The binder covers a mostly helical surface on a restriction endonuclease from Paenisporosarcina antarctica, where tyrosine, proline and leucine side chains lie among polar and charged groups. It is a 66-residue minibinder that lays two helices across this patch.

Target sequence: MSGIEFEYYLKEFFQKRDYMVELTALSGDQGVDLILIKHNRRIAVQVKRYSQDSKLGNKAIQEVYTGMPYYDCTEAYVITTTEFTNQAVTLASKVGVKLIGRNKLQLLVSTGEIRELDLHL

Starting binder: DEDDIEELIEFAFRLIRLAREFLRRRREGGRDSERDERHARHVRQGARGAIEFILEQEEEEEEEES

This is the structural model for those sequences.
């Protein structure tokens, strides 16, 4: 499954759960692939389907956070089929980026439950 | 290791420059002055977080070397 196919899967997943979903004009434009909209929240999302068994580092966090105001968003997520490095997790906590790694993603798609993208761990 | 720190420093500077740009737009009297102020505040908070991360990493490196 390509990264674009994964983005469309997530778009439909969130649309079924009452989000308005916008895909950016180019995949990864300004570090943002999807914009999720519900109530008064605009959420920037960077999506990484495959990183060849390597963990995502600080750069993913930097990219989505920098792109967030470009799309008039006040929240940012990185969603991936792999894992994050410990440094990336810490950086995300410091700047306020939320992370959905492999385990959270599996739980999300298997249960279908989203409480404003705040999954219980 | 030092390359990671320099990238983070550049990230923090980018956020500060973005905040300045939003404040400049606000001064020019655009229709979205509240939006620009909100984004400036948000990006400044992110820059602070990035700086805290950088300082925390420097502390960890000093402890490992001592």
């Amino acid at each position: 499954m390509s990264g674009i196919e994964f983005e469309y899967y997530l778009k439909e997943f969130f649309q079924k759960r009452d989000y308005m979903v916008e895909l950016t004009a180019l995949s990864g434009d300004q570090g943002v692939d999807l914009i999720l909209i519900k109530h008064n929240r605009r959420i920037a999302v960077q999506v990484k389907r495959y990183s060849q068994d390597s963990k995502l580092g600080n750069k993913a966090i930097q990219e989505v956070y920098t792109g967030m105001p470009y799309y008039d968003c006040t929240e940012a997520y990185v969603i991936t089929t792999t894992e994050f490095t410990n440094q990336a997790v810490t950086l995300a906590s410091k700047v306020g980026v939320k992370l959905i790694g492999r385990n959270k993603l599996q739980l999300l798609v298997s249960t279908g439950e989203i409480r404003e993208l705040d999954l219980h761990l | 290791d030092e390359d990671d720190i320099e990238e983070l420093i550049e990230f923090a500077f980018r956020l500060i420059r973005l905040a300045r740009e939003f404040l400049r737009r606000r001064r020019e009297g655009g229709r979205d002055s509240e939006r620009d102020e909100r984004h400036a505040r948000h990006v400044r908070q992110g820059a602070r977080g990035a700086i805290e991360f950088i300082l925390e990493q420097e502390e960890e490196e000093e402890e490992e070397e001592s």

Every complex described here is a prediction, and every effect on binding is computed from those models rather than measured. Each step makes one or two replacements in the parent, the best design up to that point.

## Step 1: His39Asn and Val43Leu

On the binder's second helix, His39 rests against the target's Pro69 and hydrogen-bonds to its Asp72, while Val43 grazes target Tyr65. The pair is computed to be roughly neutral, so the parent stays. Asn39 keeps only the proline contact, and Leu43 now meets that proline too. The added packing may offset the lost bond.

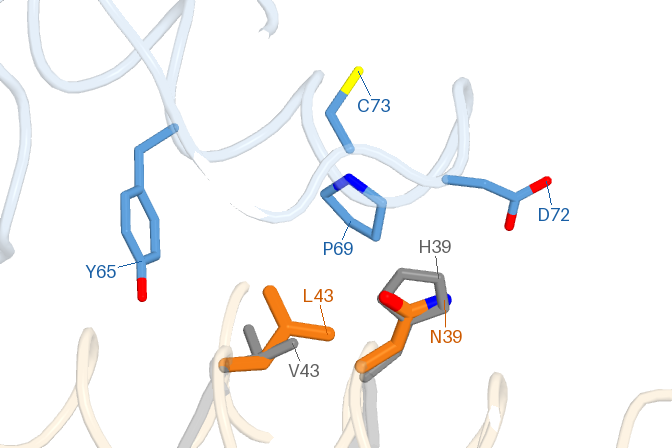
His39Asn and Val43Leu near target Tyr65, Pro69 and Asp72, with old side chains gray, new ones orange and target residues blue. Only one of the repeated predictions is pictured each time, with dashes for its possible hydrogen bonds; the text goes by what most predictions agree on, which may be fewer bonds.

## Step 2: Phe11Tyr and Arg35Tyr

Phe11, on the binder's first helix, lies against target Gln62 and Tyr65; Arg35, on the second, meets target Asp72. Two tyrosines here are computed to be strongly unfavorable. No reliable pose emerges, so there are no new contacts to read. Burying a hydroxyl or removing a positive charge beside the aspartate could each be costly.

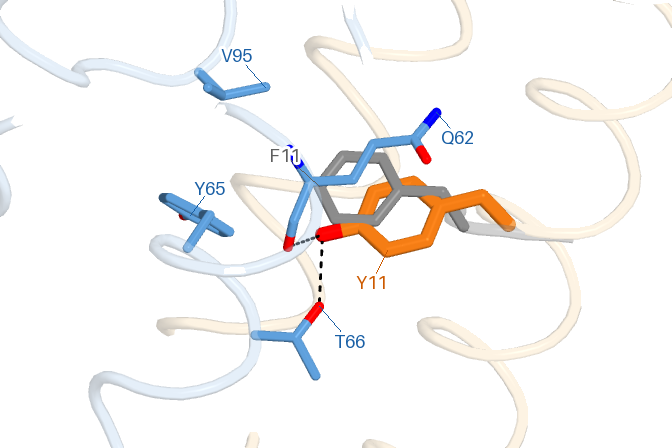
Phe11Tyr with target Gln62, Tyr65, Thr66 and Val95.

## Step 3: Ala12Val

Ala12 sits in the binder's first helix and has no lasting contact with the target. The replacement is computed to be favorable and enters the parent. Valine makes no steady contact either, so the interface does not explain the gain; it may improve packing within the binder.

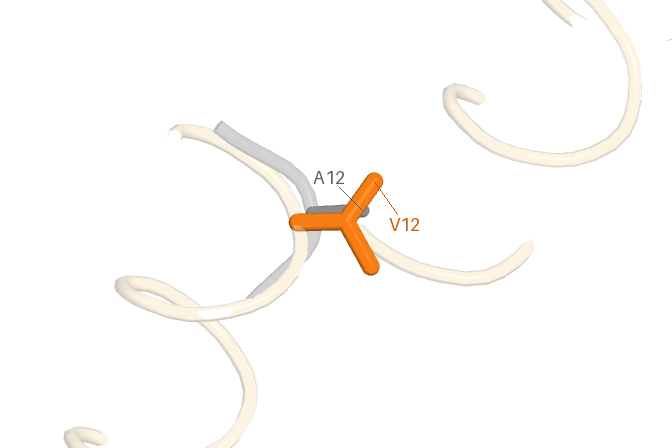
Ala12Val, with no target residue near enough to draw.

## Step 4: Arg20Thr and Arg35Lys

The binder's Arg20 is off the interface in the first helix, whereas Arg35 forms a salt bridge with target Asp72 in this parent. The computed effect is unfavorable. Lys35 preserves the bridge and Thr20 stays clear of the target, leaving the contacts uninformative. Threonine's modest helix propensity is one possible cause.

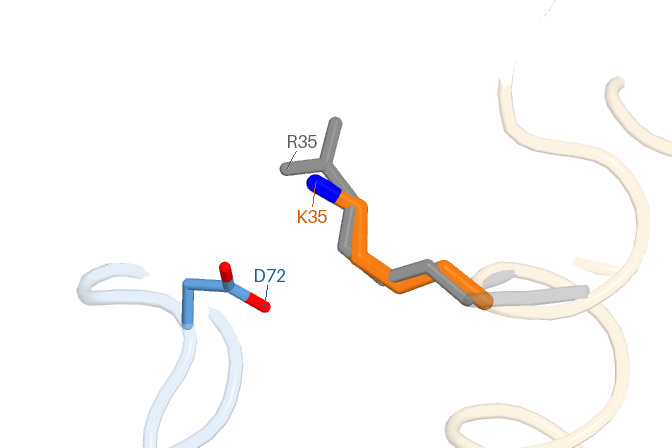
Arg35Lys beside target Asp72.

## Step 5: Phe11Thr and His42Leu

The binder's Phe11 covers target Gln62 and Tyr65, and its second-helix His42 touches target Thr74 and shares a backbone hydrogen bond with Tyr65. Together the replacements are computed to be unfavorable. Thr11 hydrogen-bonds to Gln62 but loses Tyr65. Leu42 keeps the old contacts and adds target Met68, and the binder's N-terminus gains bonds to the target backbone. Losing the aromatic packing may outweigh these additions, though neither replacement is tested alone.

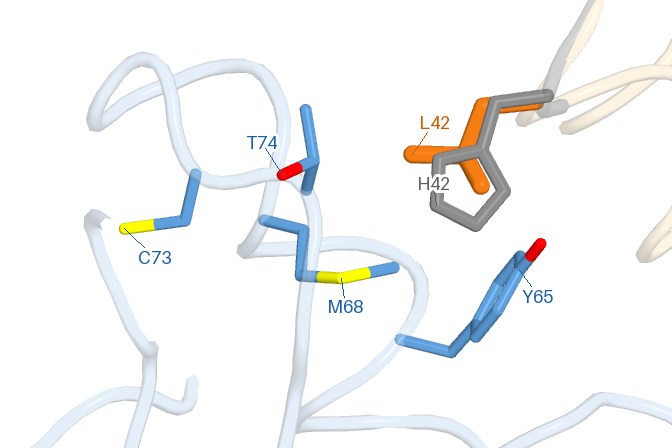
His42Leu among target Tyr65, Met68 and Thr74.

## Step 6: Leu15Tyr and Gly49Asn

Leu15, in the binder's first helix, leans on target Tyr65, and Gly49, in the second, just brushes target Lys94 and Val95. This combination is computed to be highly unfavorable. The binder can no longer be placed with confidence. Perhaps tyrosine is too bulky beside Tyr65, but Asn49 could also contribute.

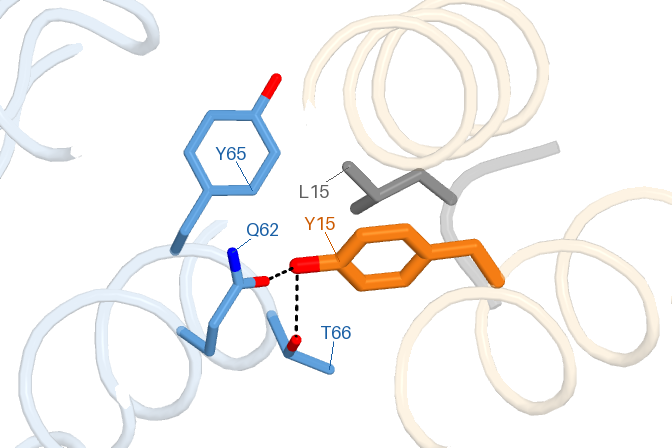
Leu15Tyr with target Gln62, Tyr65 and Thr66.

## Step 7: Leu8Asn and Gly49Asp

The binder's first-helix Leu8 makes a hydrophobic contact with target Leu91, while Gly49 lies at the edge of target Lys94 and Val95. Computed to be favorable, both replacements are carried forward. Asn8 hydrogen-bonds to target Asn58 and Gln87, and Asp49 settles against Lys94. Elsewhere, binder Glu2 gains bonds to the backbone of target Gly57 and Lys59, while binder His42 loses target Thr74. An amide, which both donates and accepts hydrogen bonds, plausibly suits the neighboring target amides, and an acid may suit the lysine.

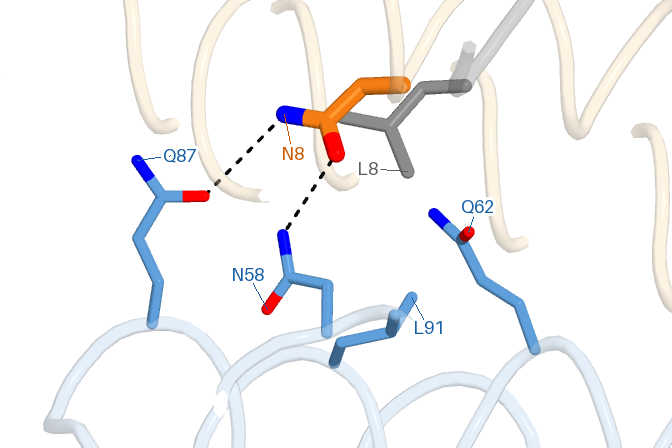
Leu8Asn among target Asn58, Gln62, Gln87 and Leu91.

## Step 8: Ala19Thr and Phe53Leu

Ala19, in the binder's first helix, has no steady target partner, but Phe53, in the second, spans target Gln87, Thr90, Leu91 and Lys94. The result is computed to be unfavorable. Thr19 remains off the interface, and Leu53 reaches only Leu91. Binder Glu2 loses its bonds to the target backbone, although new contacts form with target Gln62 and Gln87. Leucine probably fills this patch less well than a broad ring does.

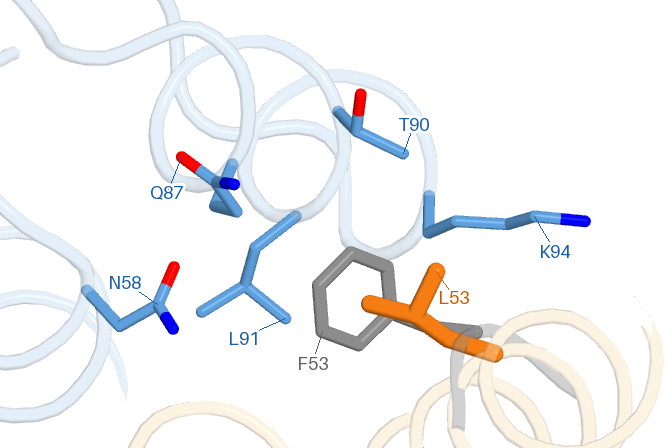
Phe53Leu facing target Gln87, Thr90, Leu91 and Lys94.

## Step 9: Glu2Asp and Asn8Ile

From the binder's N-terminal loop, Glu2 bonds to the backbone of target Gly57 and Lys59, while Asn8 links target Asn58 and Gln87. Replacing both is computed to be very unfavorable. Asp2 holds no steady contact, Ile8 merely rests on Asn58, and binder Asp3 and Gln57 let go of Gln87. Aspartate may be too short to reach, and isoleucine's side chain cannot hydrogen-bond, so both could undermine this polar network.

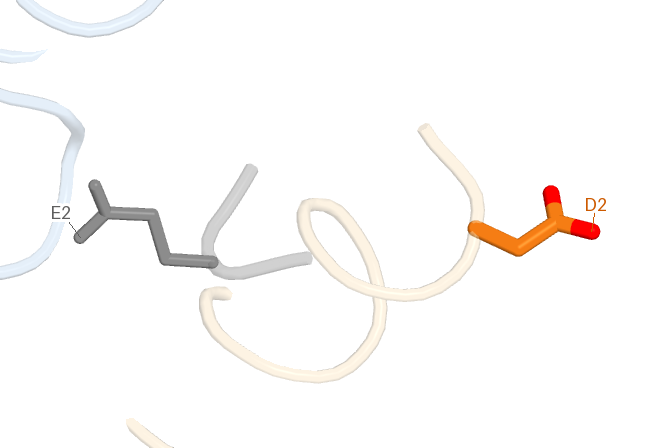
Glu2Asp, with the old binder laid onto the new pose and no target residue close enough to draw.

## Step 10: Glu7Asn and His39Asn

Glu7, in the binder's first helix, scarcely reaches target Gln62; His39 still contacts target Pro69 and Asp72. The pair is computed to be favorable and gives the new parent. Asn7 hydrogen-bonds to Gln62, Asn39 retains only Pro69, and binder Glu2 shifts one bond from the backbone of target Gly57 to that of Asn58. Since Asn39 was part of a neutral pair in step 1, Asn7 is a plausible contributor, but no variant isolates it.

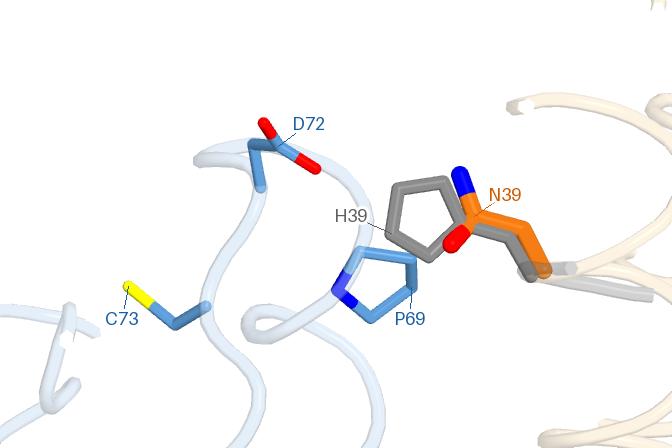
His39Asn beside target Pro69, Asp72 and Cys73.

## Step 11: Phe53Leu

Here the only change is to binder Phe53, the ring lying across target Gln87, Thr90, Leu91 and Lys94. By itself, leucine is computed to be strongly unfavorable. It keeps just Leu91, and distant binder Glu2 loses its bonds to the target backbone. New packing on target Gln87 and Tyr70 appears elsewhere, suggesting that the ring helps set how the whole binder sits.

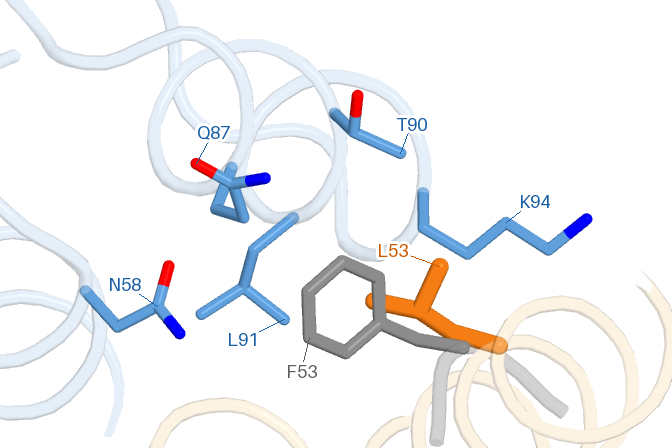
Phe53Leu with target Asn58, Gln87, Thr90, Leu91 and Lys94.

## Step 12: Ala50Val

Ala50, in the binder's second helix, makes no persistent target contact. Enlarging it is computed to be unfavorable. Val50 skims target Leu91 and Val95, and binder Gln57 gains a bond to target Gln87, but binder Glu2 loses its bond to target Asn58. The branched side chain may nudge the helix while adding little useful packing.

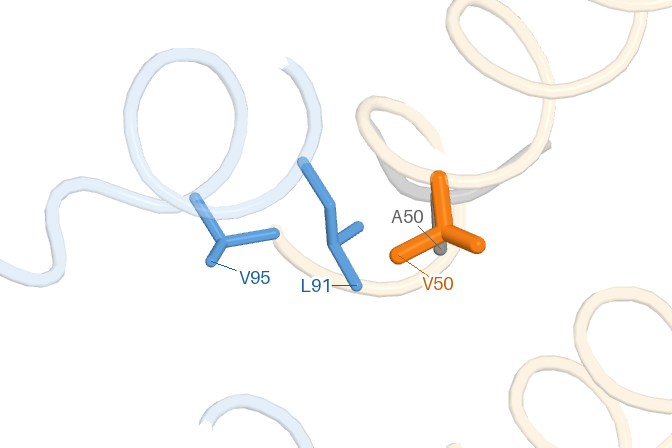
Ala50Val near target Leu91 and Val95.

## Step 13: Ile16Thr and Phe22Trp

Both positions are in the binder's first helix, with Ile16 off the interface and Phe22 against target Pro69. The computed outcome is unfavorable by a wide margin. Trp22 still meets the proline and binder His42 gains packing, but binder Glu2, Asn8 and Arg35 lose contacts with target Asn58, Gln87 and Asp72, respectively. The larger ring may shift the pose, or threonine may weaken the binder's core.

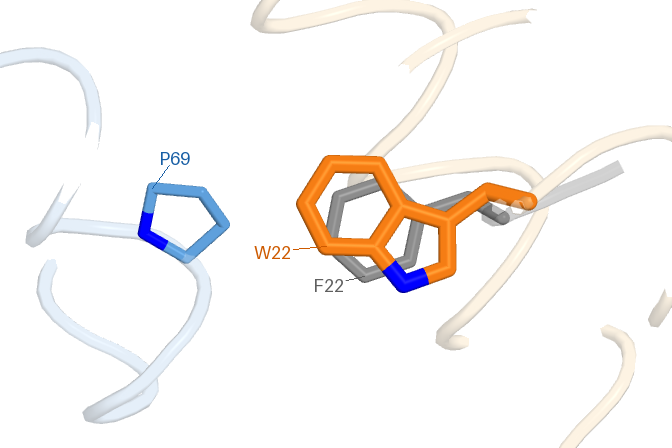
Phe22Trp against target Pro69.

## Step 14: Arg14Gln and Phe53Leu

The binder's first-helix Arg14 lightly touches target Gln62 and Thr66, while Phe53 occupies its patch around target Leu91. These replacements are computed to be highly unfavorable. Gln14 grazes only Thr66. Leu53 now retains target Thr90, Leu91 and Lys94, yet binder Glu2 again loses its backbone partners. Given step 11, losing the ring could be enough to account for this.

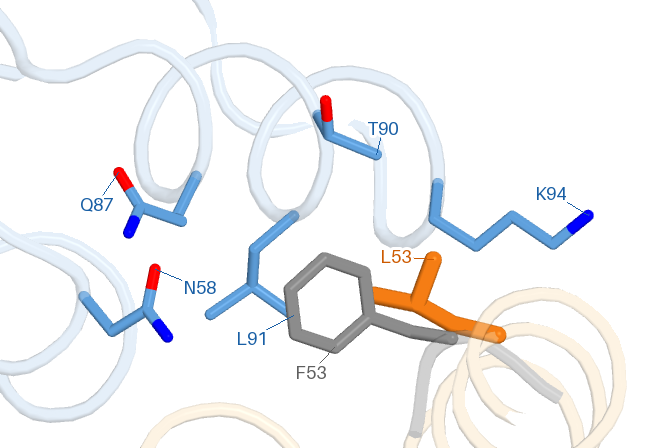
Phe53Leu beside target Gln87, Thr90, Leu91 and Lys94.

## Step 15: Phe53Leu and Glu64Ala

The same ring over target Leu91 is replaced along with Glu64, which lies clear of the target late in the binder's second helix. Again the design is computed to be very unfavorable. Leu53 touches target Thr90 and Leu91, binder Glu2 loses the same bonds, and Ala64 finds no contact that might compensate.

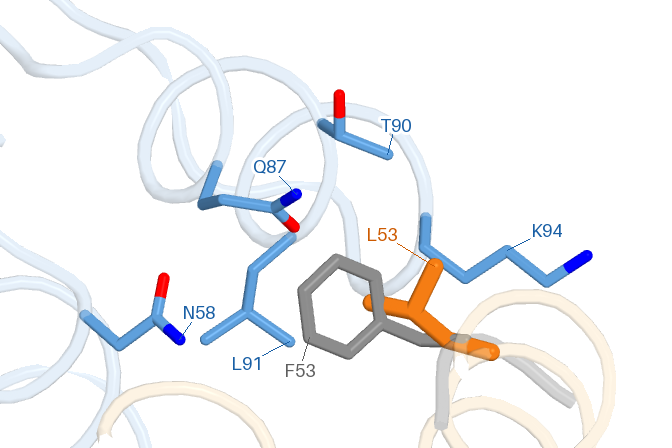
Phe53Leu and the target's Gln87, Thr90, Leu91 and Lys94.

## Step 16: Ser66Gln

Ser66, the binder's C-terminal residue, has no regular partner on the target. Its replacement is computed to make little difference, and the parent is retained. Gln66 is equally unengaged, as one might expect of a chain end outside the interface.

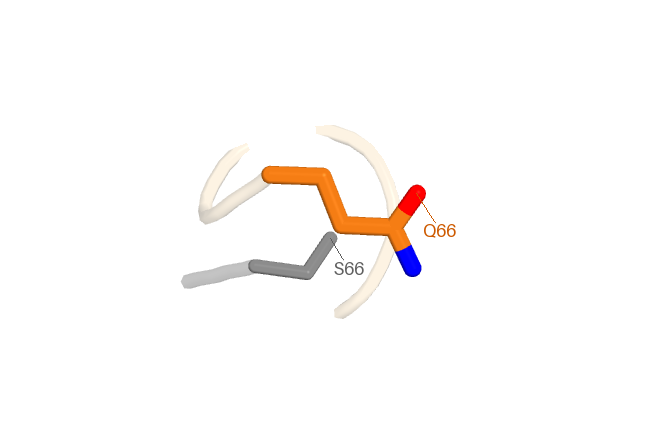
Ser66Gln, with no target residue within drawing distance.

## What the target wants

The best design comes from step 10 and carries Glu7Asn, Leu8Asn, Ala12Val, His39Asn and Gly49Asp. It is computed to be far more favorable than the start, with a confidently predicted interface.

Final binder: DEDDIENNIEFVFRLIRLAREFLRRRREGGRDSERDERNARHVRQGARDAIEFILEQEEEEEEEES

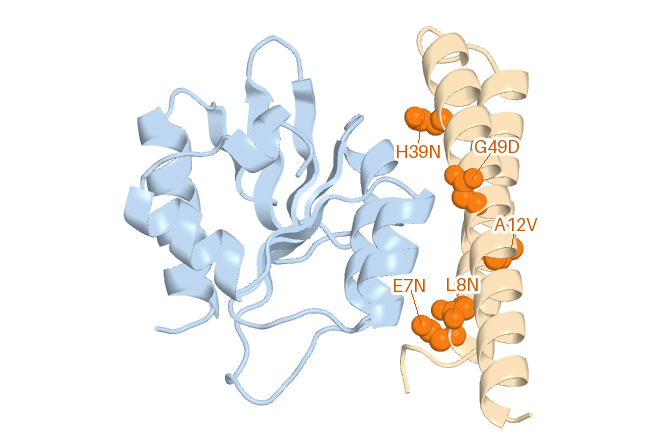
The final complex, with the target pale blue, the binder pale orange and side chains that differ from the start as orange spheres.

The predictions most clearly favor phenylalanine over leucine at binder position 53, covering target Gln87, Thr90, Leu91 and Lys94. They also favor keeping hydrophobic Phe11 and Leu15 on target Tyr65, and Phe22 on target Pro69, although that evidence comes from paired replacements.

Near the binder's N-terminus, the preference is polar: Glu2 reaches the target backbone, while Asn7 and Asn8 between them bond to target Asn58, Gln62 and Gln87. Complementary charges complete the modelled interface, with binder Arg35 and Arg38 at target Asp72 and binder Glu56 at target Lys94. Valine is favored over alanine at binder position 12, despite making no steady target contact.

The models argue against trading the ring at 53 for leucine or placing valine at 50. Less certainly, they discourage enlarging the hydrophobic residues at 11, 15 and 22, removing the ring at 11, shortening Glu2, or making position 8 nonpolar.